Mutations in a minibinder against a Massilia Vgr protein

The target is the Gp5/Type VI secretion system Vgr protein OB-fold domain-containing protein from Massilia.

Target sequence: MPKNMNQISQHDSAEPMRYVAATIKSVLGPTCEIDVGGVICVAEIATHILSVVKGQRVAVMDGGGEDGYLVIAAWPLHNKVADEPLSFDAATGTLRIQAARLNLAAVATIELHCGEARLRMTLDGKVHIEGIELLSAAIGSNKIEGASIDLN

Starting binder sequence: GKDANLIDLEMVLTKELKDIDFTLENDGKTYTVTIRKLDEDWVILVSENSDGDVRTQRVPLIDPADVPN

Backbone model:
Amino acid sequence: MPKNMNQISQHDSAEPMRYVAATIKSVLGPTCEIDVGGVICVAEIATHILSVVKGQRVAVMDGGGEDGYLVIAAWPLHNKVADEPLSFDAATGTLRIQAARLNLAAVATIELHCGEARLRMTLDGKVHIEGIELLSAAIGSNKIEGASIDLN
Amino acid sequence: GKDANLIDLEMVLTKELKDIDFTLENDGKTYTVTIRKLDEDWVILVSENSDGDVRTQRVPLIDPADVPN
């Protein structure tokens, strides 16, 4: 005769989850190395945590057994890093890059476009700049050099 | 242009994104940046500067149809 159990209260054998403070020692991508009481361990980073940095203090859930560690929270950084060249706005999906120099190294093609405006660089050394209107202006000299220059 | 020796670039990261590698120079430091797909909706951005500071960030991808004109 099967038992009818309308309500099952709490897990009788479940152990409480443990939370420990740790310090990020290195960042490996979706995982990191953490220092837990002087022991270096590998931890996964919970998907709601958008960024972590080396030296950051974090709260880590100890999954027990084979589950390992999960970084679930990060303390704020008290020493803000000045002149951050990369910023991401999660609401708009926008990565902003502010830097003195940007080096894009693609295998074959780099292409930037906005509507009819296009800049394309290809592995064979061609650079194409196309648009409804192009303006090249300089306060100093504006040089154009080549073996030949065609002006139609 | 005027003293525009700074790059100021915005990129909307869409689900059509391919893996990207690039480097930056800023304030005397070099940054190596990698962007890799985690799944159809997310990428991971990893940056390391010449001082050995590493930052990782998960970035949600936007459907290309949702990009403003």

All structures and binding outcomes here are computed rather than measured.

1. M11E puts a charge in the binder's first strand, where methionine packs against target L95 and shares a backbone hydrogen bond with it. Is the binder predicted to be worse after M11E than the starting design? Prediction: Yes, it binds worse. The model cannot place this variant reliably, but glutamate probably suits the nonpolar leucine poorly. M11 stays.

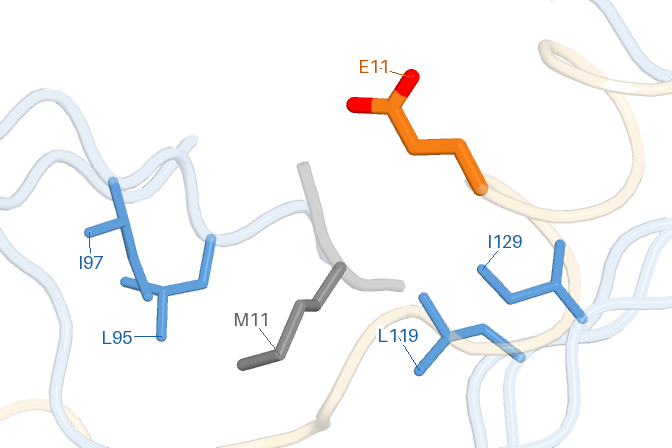
M11E laid onto the earlier pose, with the old side chain gray, the new one orange and target L95, I97, L119 and I129 blue. These views use one predicted model apiece and draw its polar contacts as dashes; the discussion ignores those that don't recur across predictions.

2. K2M replaces a loop lysine that has no steady contact with the target. Is predicted binding up, down or flat after K2M? Prediction: Flat. The variant's pose is uncertain, though the lysine seems to have had little to lose. The mutation is not kept.

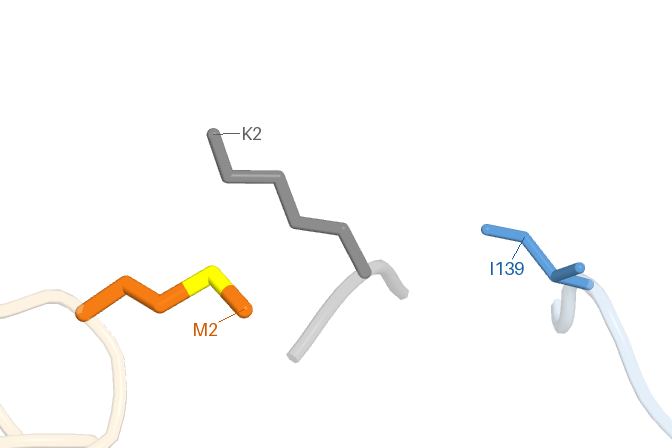
K2M laid onto the earlier pose, with target I139.

3. D27N removes a negative charge from a binder loop close to the similarly charged target D83. Does D27N leave modelled binding intact? Prediction: Yes, essentially untouched. Asparagine only grazes D83, while binder V54 loses its contacts with target V27 and K54, and binder R58 its packing against target I45. Any relief from repulsion may be small or offset by those losses. D27 stays.

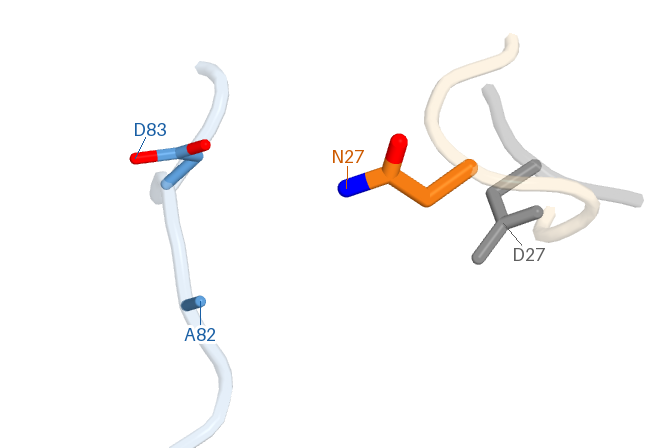
D27N with target A82 and D83.

4. I7M alters a first-strand residue that bonds to the backbone of target A99 and rests against A99, R101 and L102. Is I7M expected to damage binding? Prediction: It is not; binding is stable. No reliable pose emerges to explain this, although methionine does preserve the nonpolar character. The starting design remains the best so far.

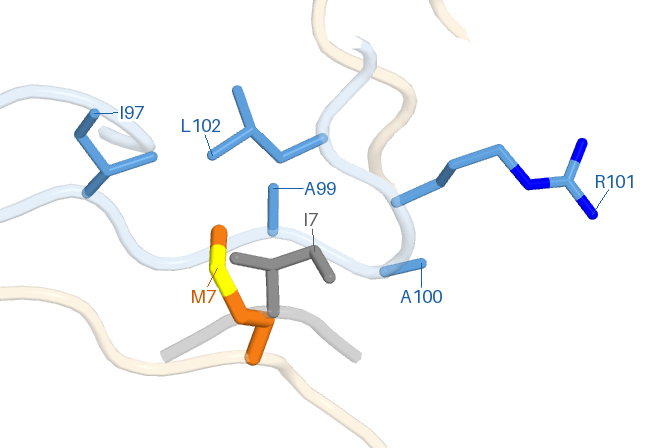
I7M with target I97 and A99 through L102.

5. D21S changes a second-strand residue that brushes target A105, and I62L a loop residue that brushes target T92 and G93. Is the binder predicted to be worse after both than the best design so far? Prediction: No, it binds about the same. S21 remains marginal, L62 settles against G93, and binder E10 gains a salt bridge to target R96. Both mutated positions may be too peripheral to matter, and neither change is kept.

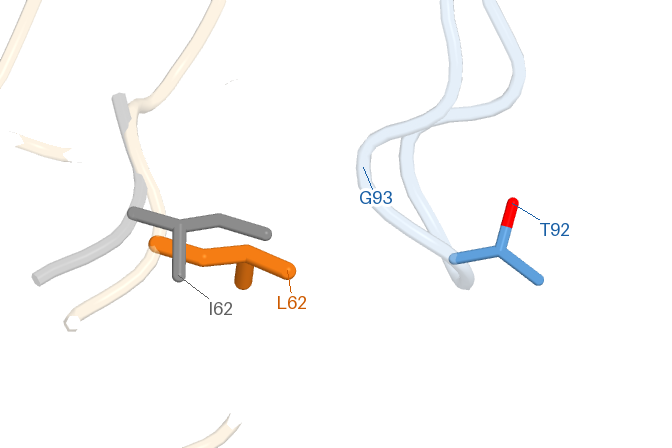
I62L with target T92 and G93.

6. F22D replaces a second-strand ring lying among target L86, I97, L102 and L104. Is computed binding up, down or flat after F22D? Prediction: Down. The new pose is uncertain. A likely reason for the decline is that a small, charged aspartate covers this hydrophobic patch poorly and is costly to remove from water. F22 stays.

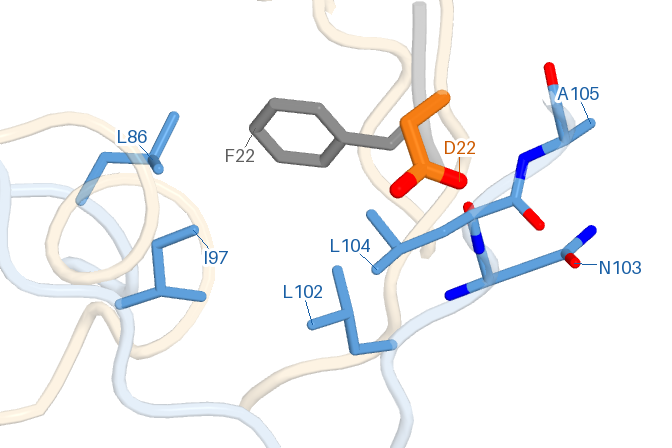
F22D laid onto the earlier pose, with target L86, I97, L102 and L104.

7. I44Y changes a fourth-strand residue resting on target G29 and P30, and T56A a fifth-strand residue that touches target V27 and bonds to the V52 backbone. Does the pair leave predicted binding intact? Prediction: Yes, and it improves it. Y44 keeps the packing and adds a hydrogen bond to the G29 backbone. A56 retains threonine's contacts, though binder R58 stops packing against target I45. The added bond may explain the gain, but neither mutation is tested alone. Both are carried forward.

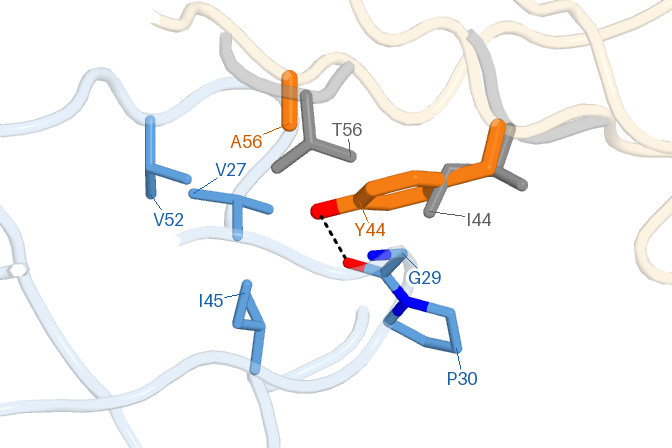
I44Y and T56A with target V27, G29, P30, I45 and V52.

8. L6R and I7E introduce neighbouring charges. L6 lies against target A99 and A100, while I7 bonds to the A99 backbone and touches R101 and L102. Is the pair expected to damage binding? Prediction: It is not; binding is stable. Neither new residue holds a steady contact, but target R96 gains packing from binder D8 and a salt bridge from binder E10, which may compensate. Neither mutation is kept.

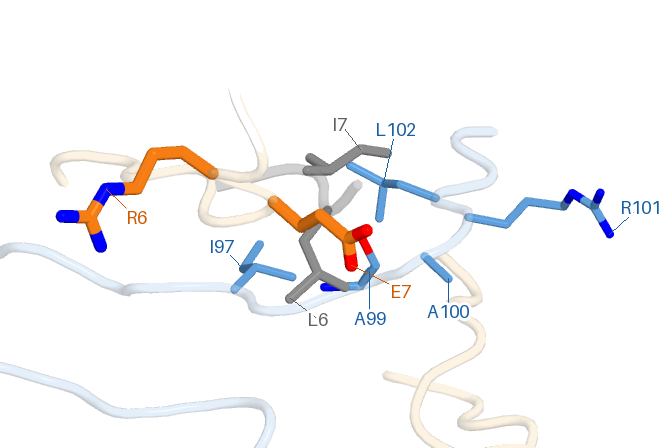
L6R and I7E with target I97 and A99 through L102.

9. R58N shortens a fifth-strand arginine that hydrogen-bonds to the backbone of target I45, A46 and I49, touches T47 and L50, and pairs its own backbone with L50. Is the binder predicted to be worse after R58N than the best design so far? Prediction: Yes, it binds worse. Asparagine keeps only the A46 bond and T47 packing, and binder L38, V54 and A56 also lose contacts. Arginine's reach and multiple hydrogen-bond donors probably help secure this region. R58 stays.

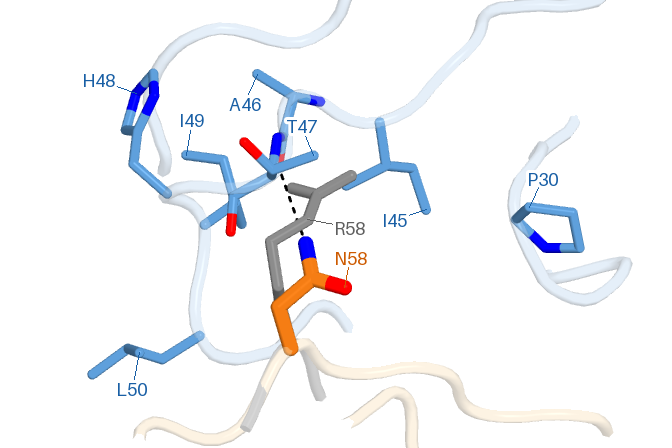
R58N with target P30 and I45 through L50.

10. L13F enlarges a loop residue that touches target F88 and L95 and bonds to the G93 backbone. V54Y enlarges a fifth-strand residue that touches target V27 and K54 and bonds to the K54 backbone. Is modelled binding up, down or flat after both? Prediction: Down. F13 loses F88, whereas Y54 adds packing against target S26 and hydrogen bonds to the backbone of K25, S26 and V27. Losing F88 may outweigh these additions, but the two effects cannot be separated. Both mutations are dropped.

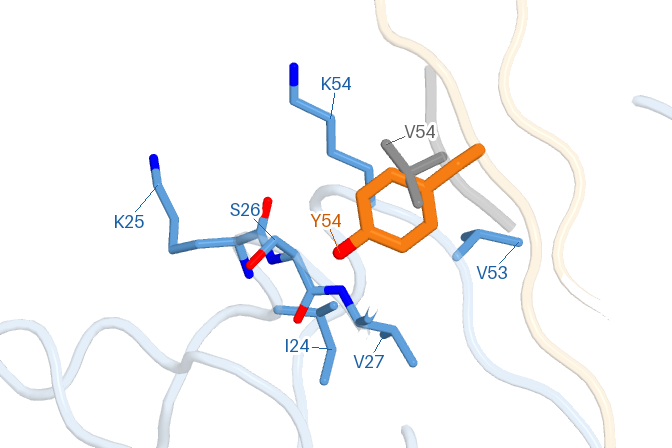
V54Y with target K25, S26, V27 and K54.

11. N26Y places a ring in the second strand, where asparagine touches target P85 and A99. Does N26Y leave predicted binding intact? Prediction: Yes, and it improves it. Tyrosine lies against target E84, P85 and Q98, although binder L24 loses contact with target L86 and L102. Aromatic rings often sit well against proline, and the broader surface plausibly accounts for the gain. N26Y is carried forward.

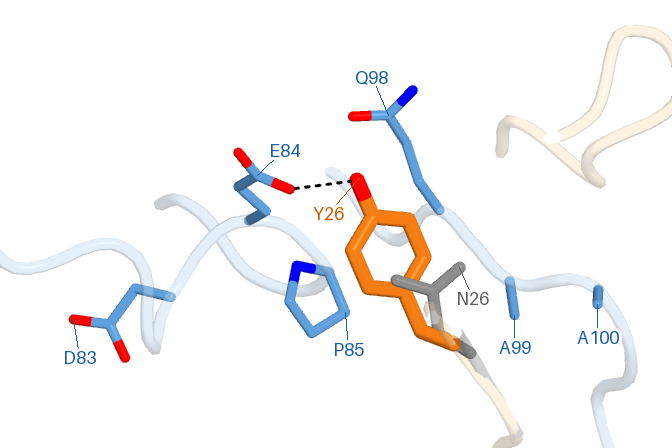
N26Y with target E84, P85, Q98 and A99.

12. L6A trims the loop leucine beside target A99 and A100, and F22L removes the ring among target L86, I97, L102 and L104. Is the pair expected to damage binding? Prediction: It is not; binding is stable. A6 makes a backbone bond with A99, and L22 keeps L102 and L104. Binder N5 and I7 pick up packing against A99, and binder L24 against L102. Unlike aspartate, leucine seems to cover enough of the patch, perhaps helped by these shifts. Neither mutation is kept.

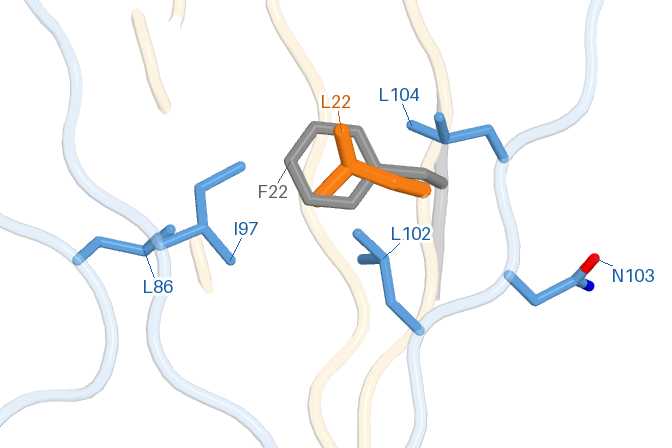
F22L with target L86, I97, L102, N103 and L104.

13. V59L lengthens a fifth-strand side chain resting on target F88. Is the binder predicted to be worse after V59L than the best design so far? Prediction: No, it binds better. Leucine has the same partner, while binder L24 regains target L102 and binder R58 loses its bond to target I45. The contacts do not clearly explain the gain; leucine may simply fit the ring more closely. V59L is carried forward.

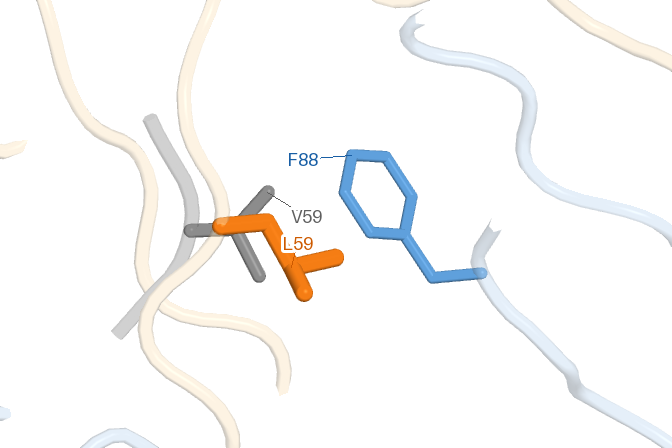
V59L with target F88.

14. E16Q neutralizes a loop residue with no steady target contact, and Q57L replaces a fifth-strand glutamine that skims target L50 and S51. Is computed binding up, down or flat after both? Prediction: Flat. Q16 bonds to the backbone of target G115 and L57 meets S51, but binder R55 loses its hydrogen bond to S51. Gains and losses may cancel, and neither mutation is kept.

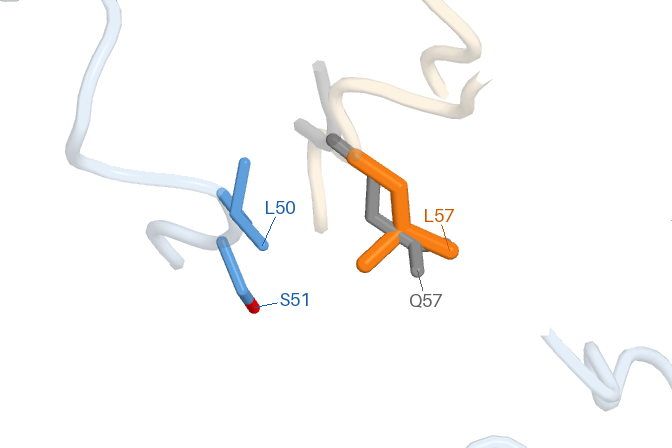
Q57L with target L50 and S51.

15. L9D and L13T replace two leucines with polar residues. L9, in the first strand, packs against target I97 and pairs with its backbone; L13 touches target F88 and L95 and bonds to G93. Does the pair leave modelled binding intact? Prediction: No, it impairs binding severely. Neither new residue keeps a steady contact, even through its backbone, and binder L6 loses target A100. Nonpolar packing probably helps hold this stretch in place for backbone bonding, though each mutation's share is unknown. Both leucines stay.

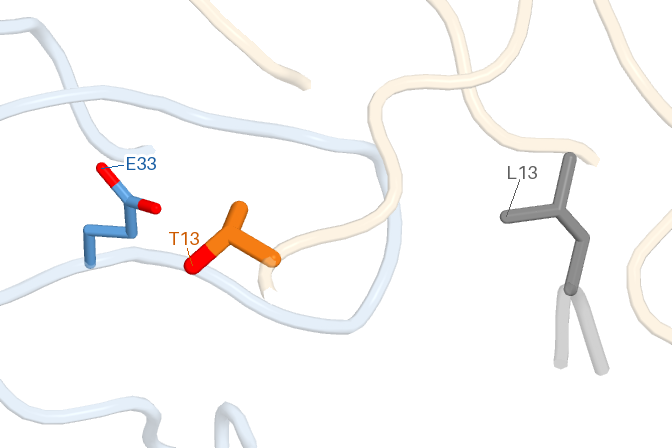
L13T with target E33, the old binder laid onto the new pose.

16. I7F and L9F put rings in the first strand. I7 touches target R101 and bonds to the A99 backbone, while L9 packs and pairs with target I97. Are these mutations expected to damage binding? Prediction: They are not; binding is stable. Both backbone bonds survive. F7 loses R101, F9 adds target L102, and binder M11 gains packing against target L95. Position 9 appears to accept a larger hydrophobic residue, but neither mutation is kept.

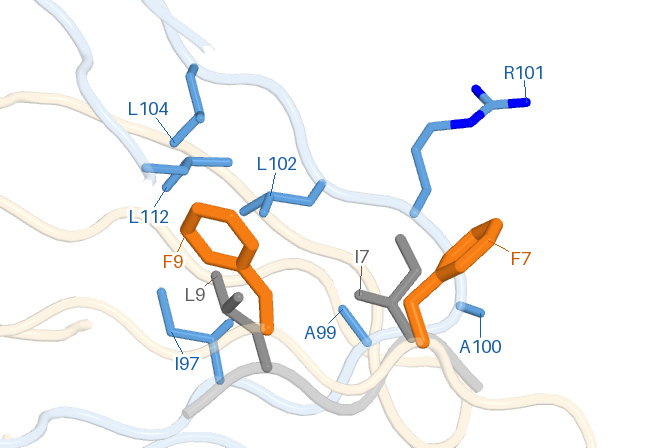
I7F and L9F with target I97, A99, R101 and L102.

17. V54A and R55H alter neighbours in the fifth strand. V54 touches target V27 and K54 and bonds to the K54 backbone; R55 hydrogen-bonds to target S51 and rests on V53. Is the binder predicted to be worse after both than the best design so far? Prediction: No, it binds better. A54 gives up only V27, and H55 keeps arginine's partners. The backbone of binder G52 gains a bond to target K54, while binder W42 loses target L50. Smaller side chains may let the strands settle together, though neither mutation can be credited alone. Both are carried forward.

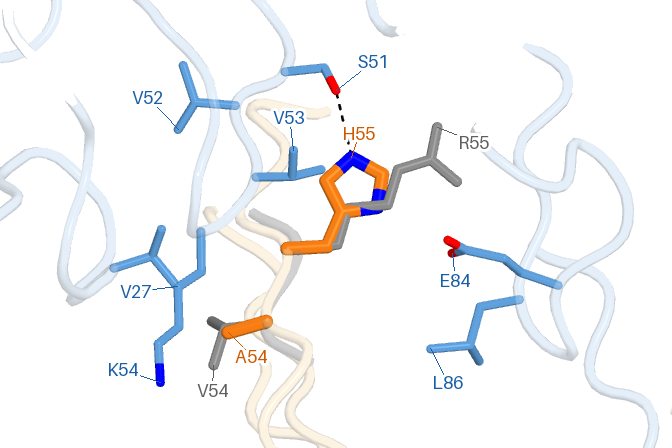
V54A and R55H with target V27, S51, V53 and K54.

18. L13N makes the loop residue beside target F88, G93 and L95 polar, and Q57F puts a ring where glutamine skims target L50 and S51. Is predicted binding up, down or flat after both? Prediction: Down. N13 keeps the G93 backbone bond but loses the packing. F57 meets S51, while binder H55 loses its bond to S51 and binder F22 loses target L86. The missing leucine is a plausible cause, given the other designs that replace it, but Q57F may contribute. Both mutations are dropped.

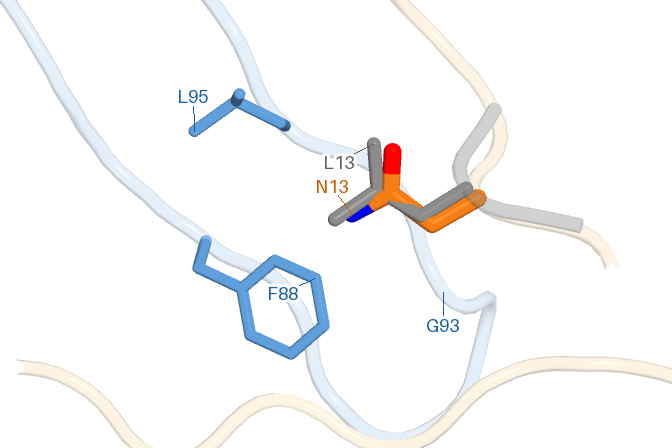
L13N with target F88, G93 and L95.

The best design overall is design 17, which carries N26Y, I44Y, V54A, R55H, T56A and V59L. It is predicted to bind far better than the start, and its interface is modelled with confidence.

Final binder sequence: GKDANLIDLEMVLTKELKDIDFTLEYDGKTYTVTIRKLDEDWVYLVSENSDGDAHAQRLPLIDPADVPN

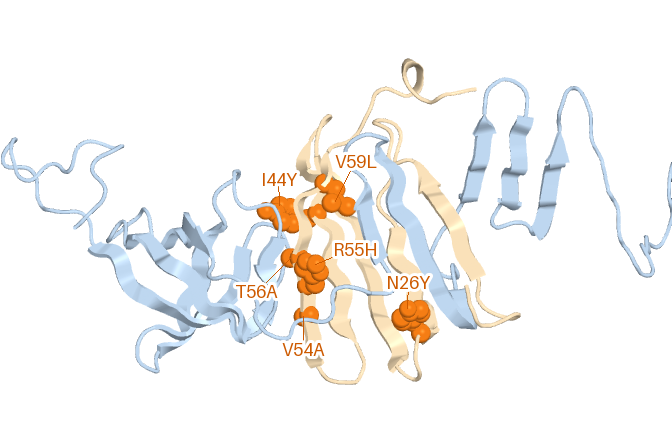
The whole final complex, with the target pale blue, the binder pale orange and side chains that differ from the start as orange spheres.

The predictions favor a binder that pairs its backbone with three stretches of the target: binder positions 7 to 13 with target G93 to A99, positions 23 and 25 with A100 to N103, and positions 54 to 58 with L50 to K54. Hydrophobic side chains support the first two pairings. Methionine suits position 11 and leucine position 13, while positions 9 and 22 appear to accept either leucine or phenylalanine.

Elsewhere, the predictions favor tyrosine at 26 against target P85, leucine at 59 against target F88, and a long arginine at 58 beside target T47 and L50. Tyrosine at 44 with alanine at 56, and alanine at 54 with histidine at 55, are supported only as pairs. The changes tried at 2, 6, 7, 16, 21, 27 and 62 make little predicted difference.

The models argue against acidic residues at 11 and 22 and against asparagine at 58. Aspartate at 9 and replacements for L13 also look risky, although that evidence comes from paired mutations. Extra contacts alone are a poor guide, since several designs add them with no gain in predicted binding.